# A minibinder against a bacterial universal stress protein

Target sequence: MYKDILLAVDLAHENTQSNAVASAVAFAQQFDARLHLITVVPDFGMSIVGGFFPPDYEKKVLEKAKNDLHSFSGKAIPEGLAVQHIVGHGAAYREILRYAEETKCDLIVMASHRPEVSDHLIGPNTMKVVGHANCSVLVVRS

Starting minibinder: GDNELVIDYKYYRDPETGKKRIKYLKIKAGGNQRFLFVAKDKEKEIVEAFEKLFSDYEEVERLEDDLKVFVVYRRK

Modelled complex:
């Protein structure tokens, strides 16, 4: 039975996350599981402007992401569930896989933003998570 | 809508053992589609968990092929 569920959320596109959140909540309620809510901030060294930011800017962006994640969680997750909040920094799929391993999650839940062109077409980060995860992955269309 | 759940089981045949293994489940409820990619050796566990999650539903239709099973459930 599931004890720990990792839910990856994209805070830049909150409107597309509701179906994935609802699925993760339903699982967590049914199995009395802990929900690990993760959002990933991109590595600023990977952007055109990332090299121009002072070191304390990264800390401020990560702190804002944590505050935004807590706000999102308070609106989207029922109060009766045990919730851990995680802010990853770097490549989204790598941080999702790493925290799923560290928290020993039995299930990863994530949204898909791509239209279904074939039976199994999903986004590149989602494909990488599915291909490398050691636990089951639930992909929910937005 | 909310009263109907459709699960489409997609299998493949393990080339070493010849046995059917779950490739993924396509799950449709209330107009929303979900794809459950099952970890190796977790097929029975995840399927049972999903069936427990939707225990309020009963099977009303089933279509089977060698590597595909399509099941319609309706809320009791």
């Amino acid at each position: 039975m599931y004890k720990d569920i990792l839910l990856a959320v994209d805070l830049a596109h909150e409107n597309t996350q509701s179906n994935a959140v609802a699925s993760a909540v339903a699982f967590a309620q049914q199995f009395d599981a802990r929900l690990h809510l993760i959002t990933v901030v991109p590595d600023f060294g990977m952007s055109i402007v990332g090299g121009f930011f002072p070191p304390d800017y990264e800390k401020k962006v990560l702190e804002k992401a944590k505050n935004d994640l807590h706000s999102f969680s308070g609106k989207a997750i029922p109060e009766g569930l045990a919730v851990q909040h995680i802010v990853g920094h770097g490549a989204a799929y790598r941080e999702i896989l790493r925290y799923a391993e560290e928290t020993k999650c039995d299930l990863i839940v994530m949204a898909s933003h791509r239209p279904e062109v074939s039976d199994h077409l999903i986004g590149p980060n989602t494909m990488k998570v599915v291909g490398h995860a050691n636990c089951s992955v639930l992909v929910v269309r937005s | 809508g909310d009263n109907e759940l459709v699960i489409d089981y997609k299998y493949y045949r393990d080339p070493e053992t010849g046995k059917k293994r779950i490739k993924y489940l396509k799950i449709k409820a209330g107009g929303n589609q979900r794809f459950l990619f099952v970890a190796k050796d977790k097929e029975k566990e995840i399927v049972e968990a999903f069936e427990k999650l939707f225990s309020d539903y009963e099977e009303v239709e089933r279509l089977e092929d060698d590597l595909k099973v399509f099941v319609v459930y309706r809320r009791k």

The site combined an exposed target strand, Ser136 to Val140, with a neighbouring helix bearing Phe27, Gln30 and Phe31, and a loop around His120 and Ile122. The starting binder paired its third strand with the target strand and rested its helix against the target helix. All structures and binding outcomes here were computed, not measured.

## Arginine 34 to alanine, aspartate 41 to glycine, glutamate 45 to glutamine

On the binder's third strand, Arg34 hydrogen-bonded to target Ser23 and lay against Leu138 and Val140. Loop residue Asp41 had no steady partner, and helix residue Glu45 grazed target Met1 and Tyr2. Together, the swaps were predicted to boost binding greatly, and this candidate became the parent sequence.

Ala34 touched target Val140, and Gln45 met Met1. The binder shifted, its Ile27 forming a backbone bond with target Ile122. Removing a long, charged side chain from a nonpolar patch may have helped, although no swap was tested alone.

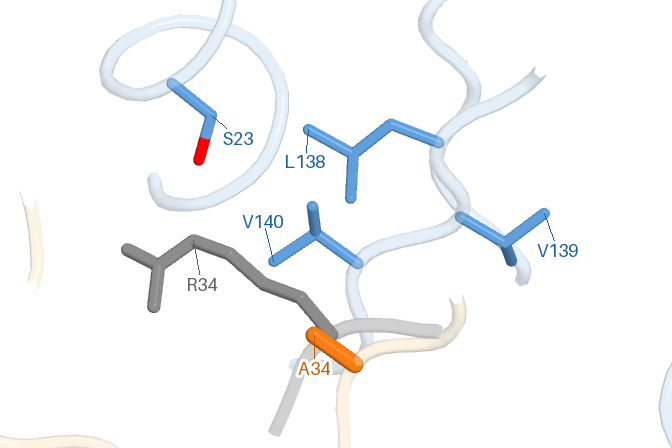
Arginine 34 to alanine near target Ser23, Leu138 and Val140, with the old side chain gray, the new one orange and target residues blue. Dashes in these pictures mark polar contacts in a single prediction; a bond that most other predictions lack is treated as absent in the text.

## Glutamate 4 to aspartate, lysine 28 to phenylalanine

Both binder residues contacted target His120, Glu4 through a hydrogen bond and second-strand Lys28 through packing. Predicted affinity fell sharply. Asp4, perhaps too short, lost its partner, Phe28 only brushed His120, and binder Ile27 left the target loop.

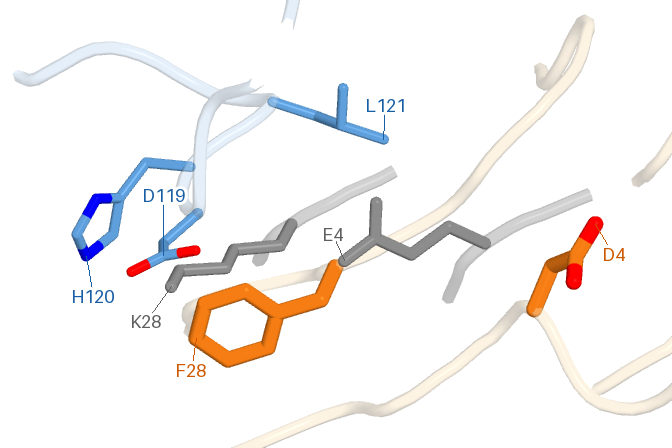
Glutamate 4 to aspartate and lysine 28 to phenylalanine, beside target Asp119, His120 and Leu121.

## Valine 38 to methionine

Val38, on the binder's third strand, made only glancing contact with target Ser136. The swap was expected to hurt considerably. Methionine added no contact, yet the binder moved and lost bonds to the target loop. Valine's preference for strands may have mattered, but the local contacts offered no explanation.

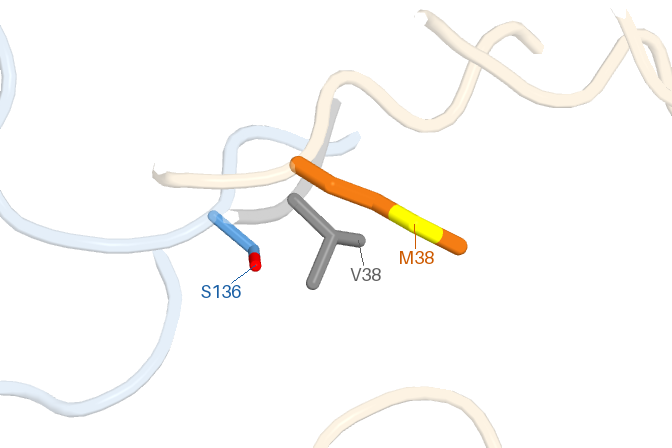
Valine 38 to methionine beside target Ser136.

## Glutamate 4 to glycine, lysine 68 to asparagine

Binder Glu4 bonded to target His120, while fifth-strand Lys68 reached the backbone of target Val130 and Ala133. Predicted affinity was much lower. No reliable bound arrangement emerged, so the cause remained uncertain, although neither replacement had the original's reach.

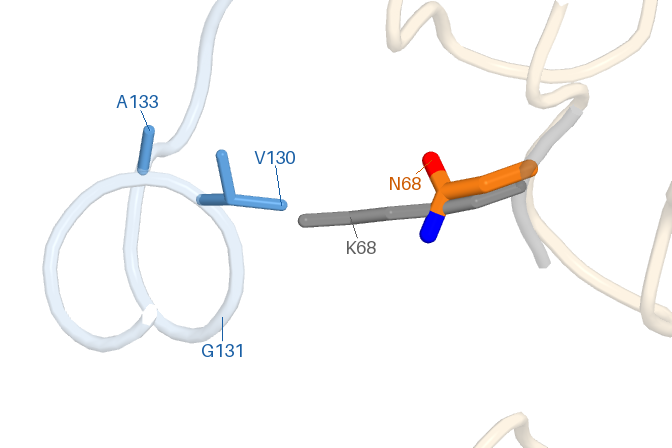
Lysine 68 to asparagine near target Val130, Gly131 and Ala133.

## Phenylalanine 35 to tryptophan, leucine 53 to tyrosine

Binder Phe35 paired with the backbone of target Val139 and packed against it and Arg141. On the binder helix, Leu53 touched target Ala26, Phe27 and Gln30. The candidate was predicted to diminish binding markedly.

Trp35 met target Val140 but lost the strand pairing, and Tyr53 kept only Gln30, now with a hydrogen bond. Either larger ring may have been hard to accommodate.

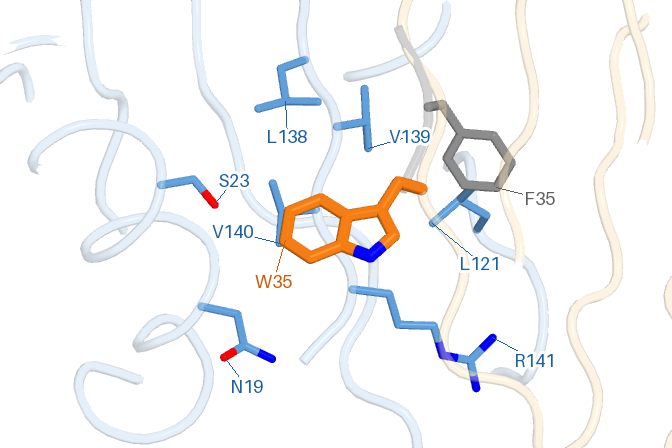
Phenylalanine 35 to tryptophan near target Val139, Val140 and Arg141.

## Glutamate 4 to glycine, isoleucine 27 to arginine, phenylalanine 37 to leucine

Besides the bond from binder Glu4 to target His120, these swaps involved two hydrophobic strand residues. Ile27 touched target Ile122 and Met127, and Phe37 touched Val130 and Val137, each also making a backbone bond. Predicted affinity decreased.

In the shifted complex, Arg27 formed a salt bridge with target Asp119 but approached the like-charged Arg141. Leu37 touched only target Leu138, and Gly4 had no partner. The salt bridge apparently could not repay the lost packing and pairing.

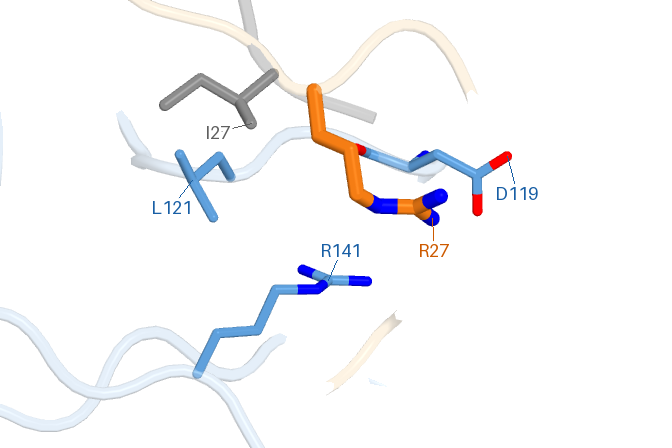
Isoleucine 27 to arginine near target Asp119, Leu121 and Arg141, with the old binder overlaid on the new pose.

## Alanine 29 to tryptophan

Ala29, on the binder's second strand, used its backbone to bond with target His120 and Arg141. This swap was expected to hurt badly. Trp29 held neither partner, suggesting that its bulk prevented the close approach those bonds required.

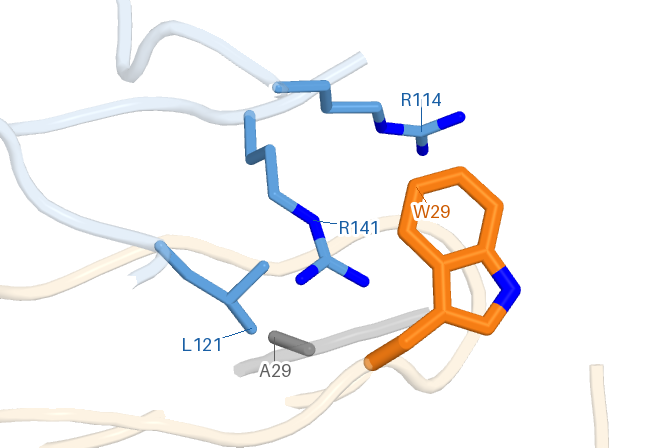
Alanine 29 to tryptophan near target Arg114, Leu121 and Arg141, with the old binder overlaid on the new pose.

## Alanine 29 to leucine

The next candidate placed leucine at the same binder position, between target His120 and Arg141. Predicted affinity dropped steeply. Leu29 retained Arg141 but paired with target Asp119 instead of His120, while binder Ile27 slipped from target Ile122 to Leu121. The extra volume probably displaced the strand along the loop.

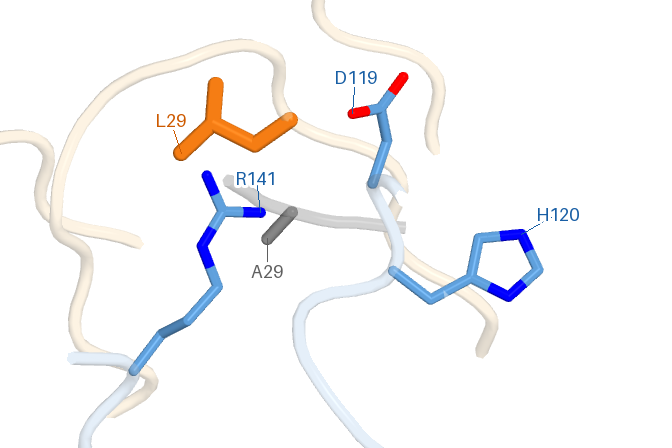
Alanine 29 to leucine beside target Asp119, His120 and Arg141.

## Alanine 29 to serine, alanine 34 to glycine

Binder Ala29 bridged target His120 and Arg141, and Ala34 rested on Val140. The pair of swaps was predicted to diminish binding. The binder moved, Ser29 lost both bonds and Gly34 scarcely reached the target strand. Smallness alone thus seemed insufficient, although serine's polarity and glycine's flexibility could not be separated as causes.

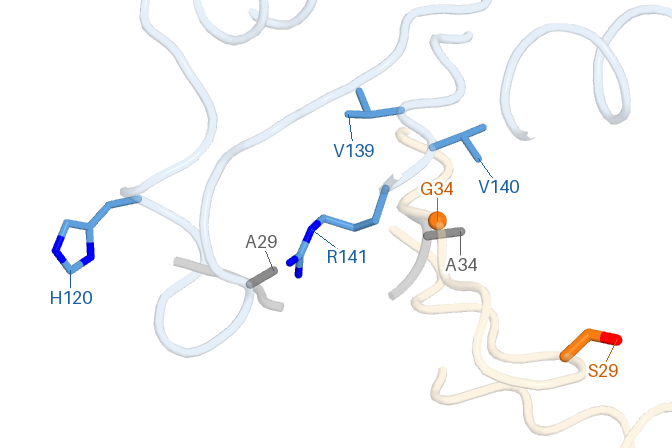
Alanine 29 to serine and alanine 34 to glycine, near target His120, Val139, Val140 and Arg141.

## Glycine 30 to glutamine

Gly30, in the loop between the binder's second and third strands, skimmed target His120 and Arg141. Predicted affinity was lower with glutamine. The new side chain found no partner, and binder Ile27 lost its bond to target Ile122. The turn may have needed glycine's backbone freedom.

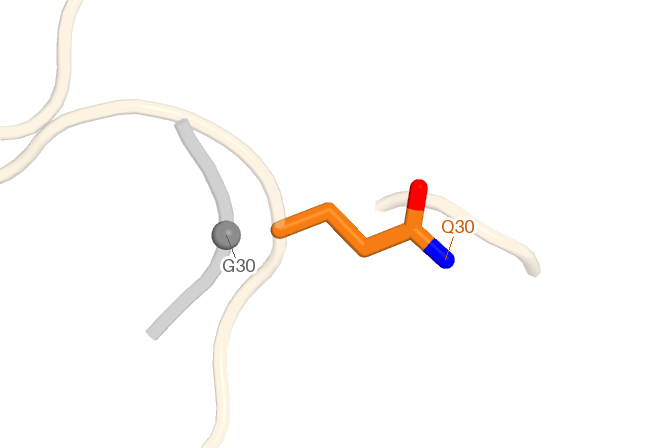
Glycine 30 to glutamine, with the old binder overlaid on the new pose and no target residue close enough to draw.

## Leucine 36 to phenylalanine

Leu36, midway along the binder's third strand, lightly touched target Val137 and Leu138. The swap was predicted to diminish binding severely. Phe36 packed against target Ile122 and Val139 and paired with the Val139 backbone, previously the partner of binder Phe35. The strand appeared to have slid out of register, so the new contacts came at the expense of the old arrangement.

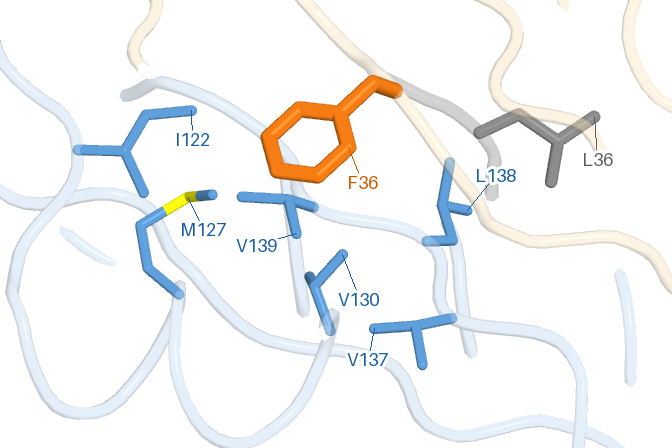
Leucine 36 to phenylalanine near target Ile122, Val137, Leu138 and Val139.

## Lysine 28 to glutamate, phenylalanine 50 to methionine

Binder Lys28 lay against target His120, and helix residue Phe50 against target Phe27 and Leu138. Predicted affinity decreased greatly. The binder shifted, with Glu28 still touching His120 but Met50 keeping only Phe27. Lost packing across the target's helix and strand, or a negative charge near its Asp119, could have been responsible.

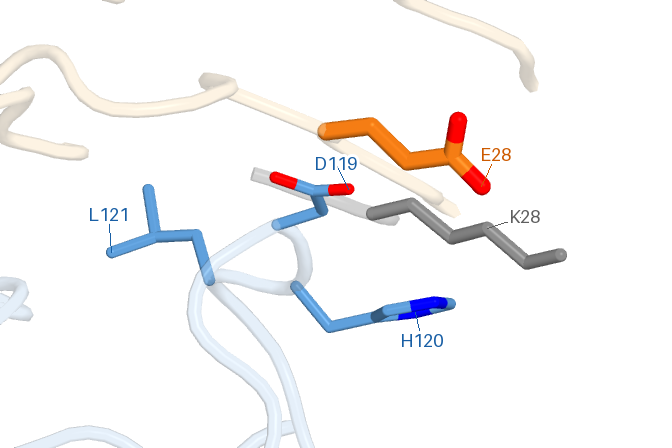
Lysine 28 to glutamate beside target Asp119, His120 and Leu121.

## Glutamine 33 to valine, alanine 39 to proline

These swaps flanked the binder's pairing strand. Gln33 made a backbone bond with target Arg141, whereas Ala39 had no lasting contact. The candidate was expected to help, and it became the parent sequence.

Val33 kept the bond and added packing against Arg141, while Pro39 settled on target Cys135. Binder Gly31 also bonded to Arg141, and Ile27 changed its backbone partner from target Ile122 to Leu121. Strand-favoring valine and rigid proline may have secured the two ends, though their separate contributions were unknown.

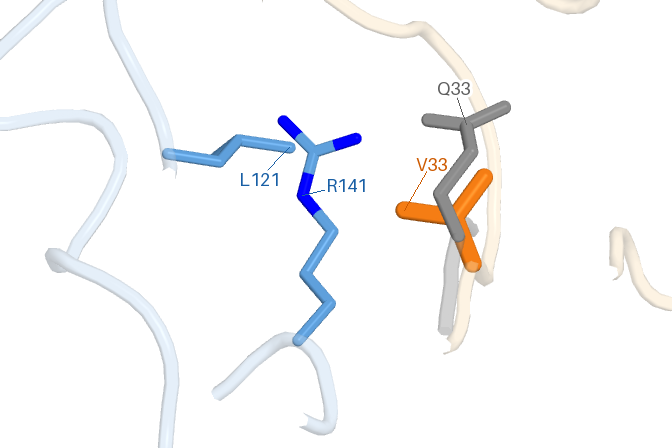
Glutamine 33 to valine beside target Leu121 and Arg141.

## Arginine 21 to glutamate, phenylalanine 35 to glutamine

Arg21, on the binder's second strand, bonded to the backbone of target Gly131. Binder Phe35 now nestled among target Leu121, Ile122 and Val139. Predicted affinity was far lower.

The binder shifted, and Glu21, unable to donate a side-chain hydrogen bond, lost its partner. Gln35 preserved the strand pairing but none of the packing, suggesting that backbone bonds alone were not enough.

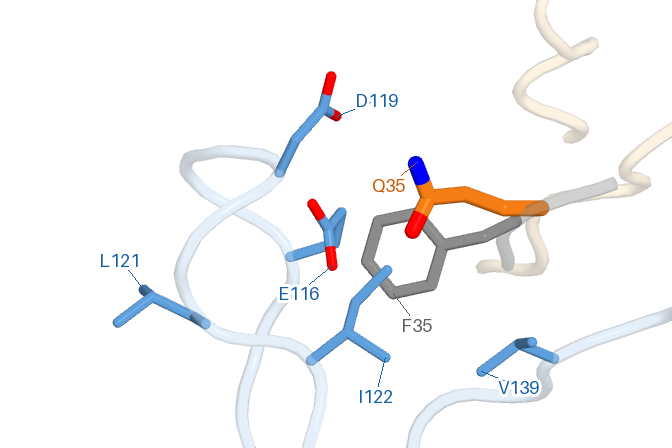
Phenylalanine 35 to glutamine near target Leu121, Ile122 and Val139.

## Isoleucine 46 to alanine

Ile46, on the binder helix, packed against target Tyr2, Phe27 and Leu107. Predicted affinity increased with alanine, and the swap was carried forward. Ala46 merely grazed target Met1, Tyr2 and Ser136, and nothing was gained elsewhere. The contacts did not explain the result, though relief of crowding or alanine's preference for helices might.

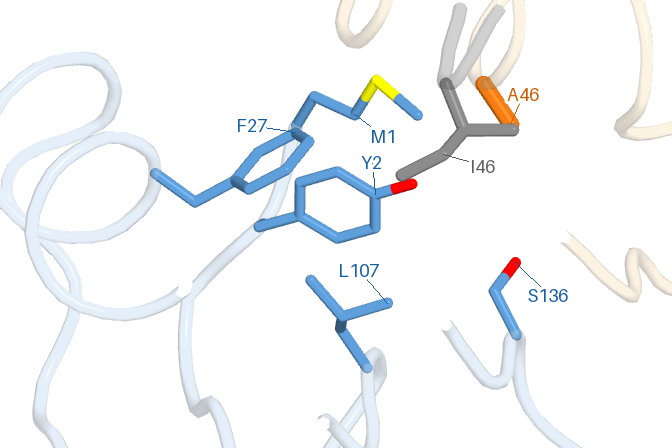
Isoleucine 46 to alanine near target Met1, Tyr2, Phe27, Leu107 and Ser136.

## Phenylalanine 35 to tyrosine, lysine 52 to tyrosine, leucine 53 to lysine

Binder Phe35 contacted target Leu121, Ile122 and Val139. On the binder helix, Lys52 brushed target Gln30, and Leu53 touched Phe27 and Gln30. The swaps were expected to hurt substantially.

In the altered pose, Tyr52 packed against target Gln30, but Tyr35 lost Leu121 and Lys53 lost Phe27. Adding a hydroxyl and a charge at two hydrophobic contacts probably outweighed the gain.

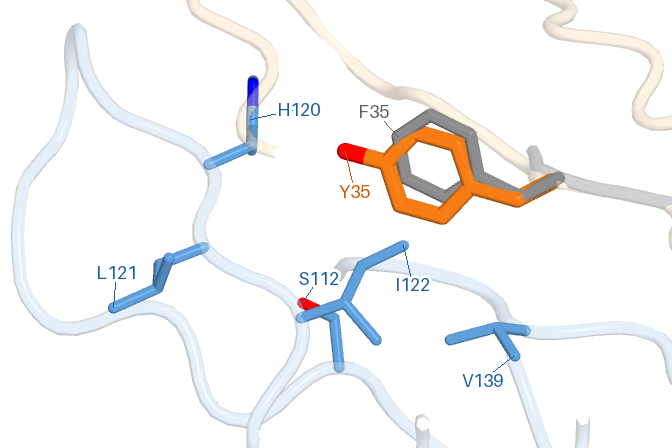
Phenylalanine 35 to tyrosine near target Leu121, Ile122 and Val139.

## Glutamine 45 to leucine, phenylalanine 50 to lysine, lysine 52 to leucine

Along the binder helix, Gln45 touched target Met1, Phe50 spanned Phe27 and Leu138, and Lys52 grazed Gln30. This candidate was predicted to diminish binding strongly. Leu45 kept target Met1 and Leu52 packed against Gln30 and Phe31, but Lys50 made no steady contact. Replacing a central aromatic ring with a charge seemed the likeliest cause.

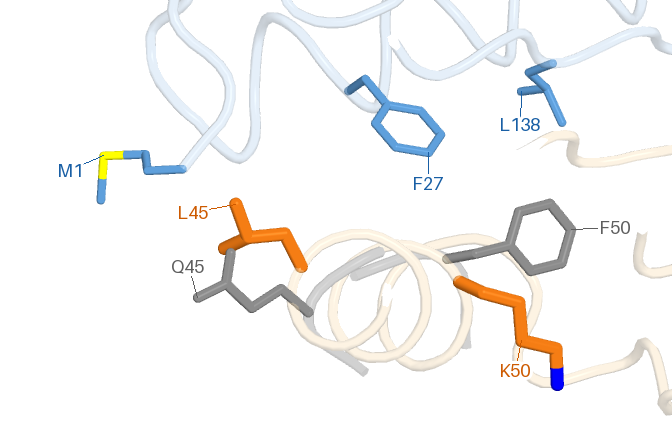
Glutamine 45 to leucine and phenylalanine 50 to lysine, near target Met1, Phe27 and Leu138.

## The resulting design

The best design carried Val33, Ala34, Pro39, Gly41, Gln45 and Ala46. Its predicted affinity was much higher than at the start, and its interface was modelled with confidence.

Final sequence: GDNELVIDYKYYRDPETGKKRIKYLKIKAGGNVAFLFVPKGKEKQAVEAFEKLFSDYEEVERLEDDLKVFVVYRRK

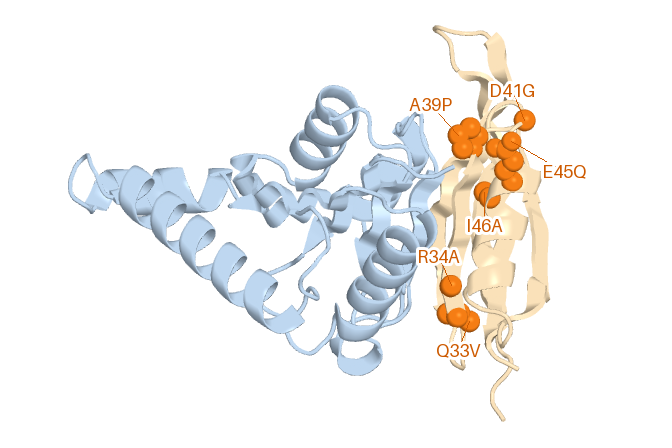
The final complex, with the target pale blue, the binder pale orange and changed side chains as orange spheres.

## What the target wanted

The predictions favored a binder strand held in register, with Val33, Phe35 and Phe37 paired to target Arg141, Val139 and Val137. Both phenylalanines, together with binder Ile27, supplied hydrophobic packing around target Ile122. Binder Phe50 and Leu53 covered target Phe27, while the long hydrogen-bond donors Arg21 and Lys68 reached the target backbone from Val130 to Ala133.

Elsewhere, the models preferred compact binder residues: alanine at 29, 34 and 46, glycine at 30 and proline at 39. They disfavored enlarging positions 29, 30, 36 or 38, and candidates that put polar or charged groups at 27, 35, 50 or 53, although those swaps always had companions. An added contact seldom raised predicted affinity when it came with disturbed strand pairing or lost hydrophobic packing.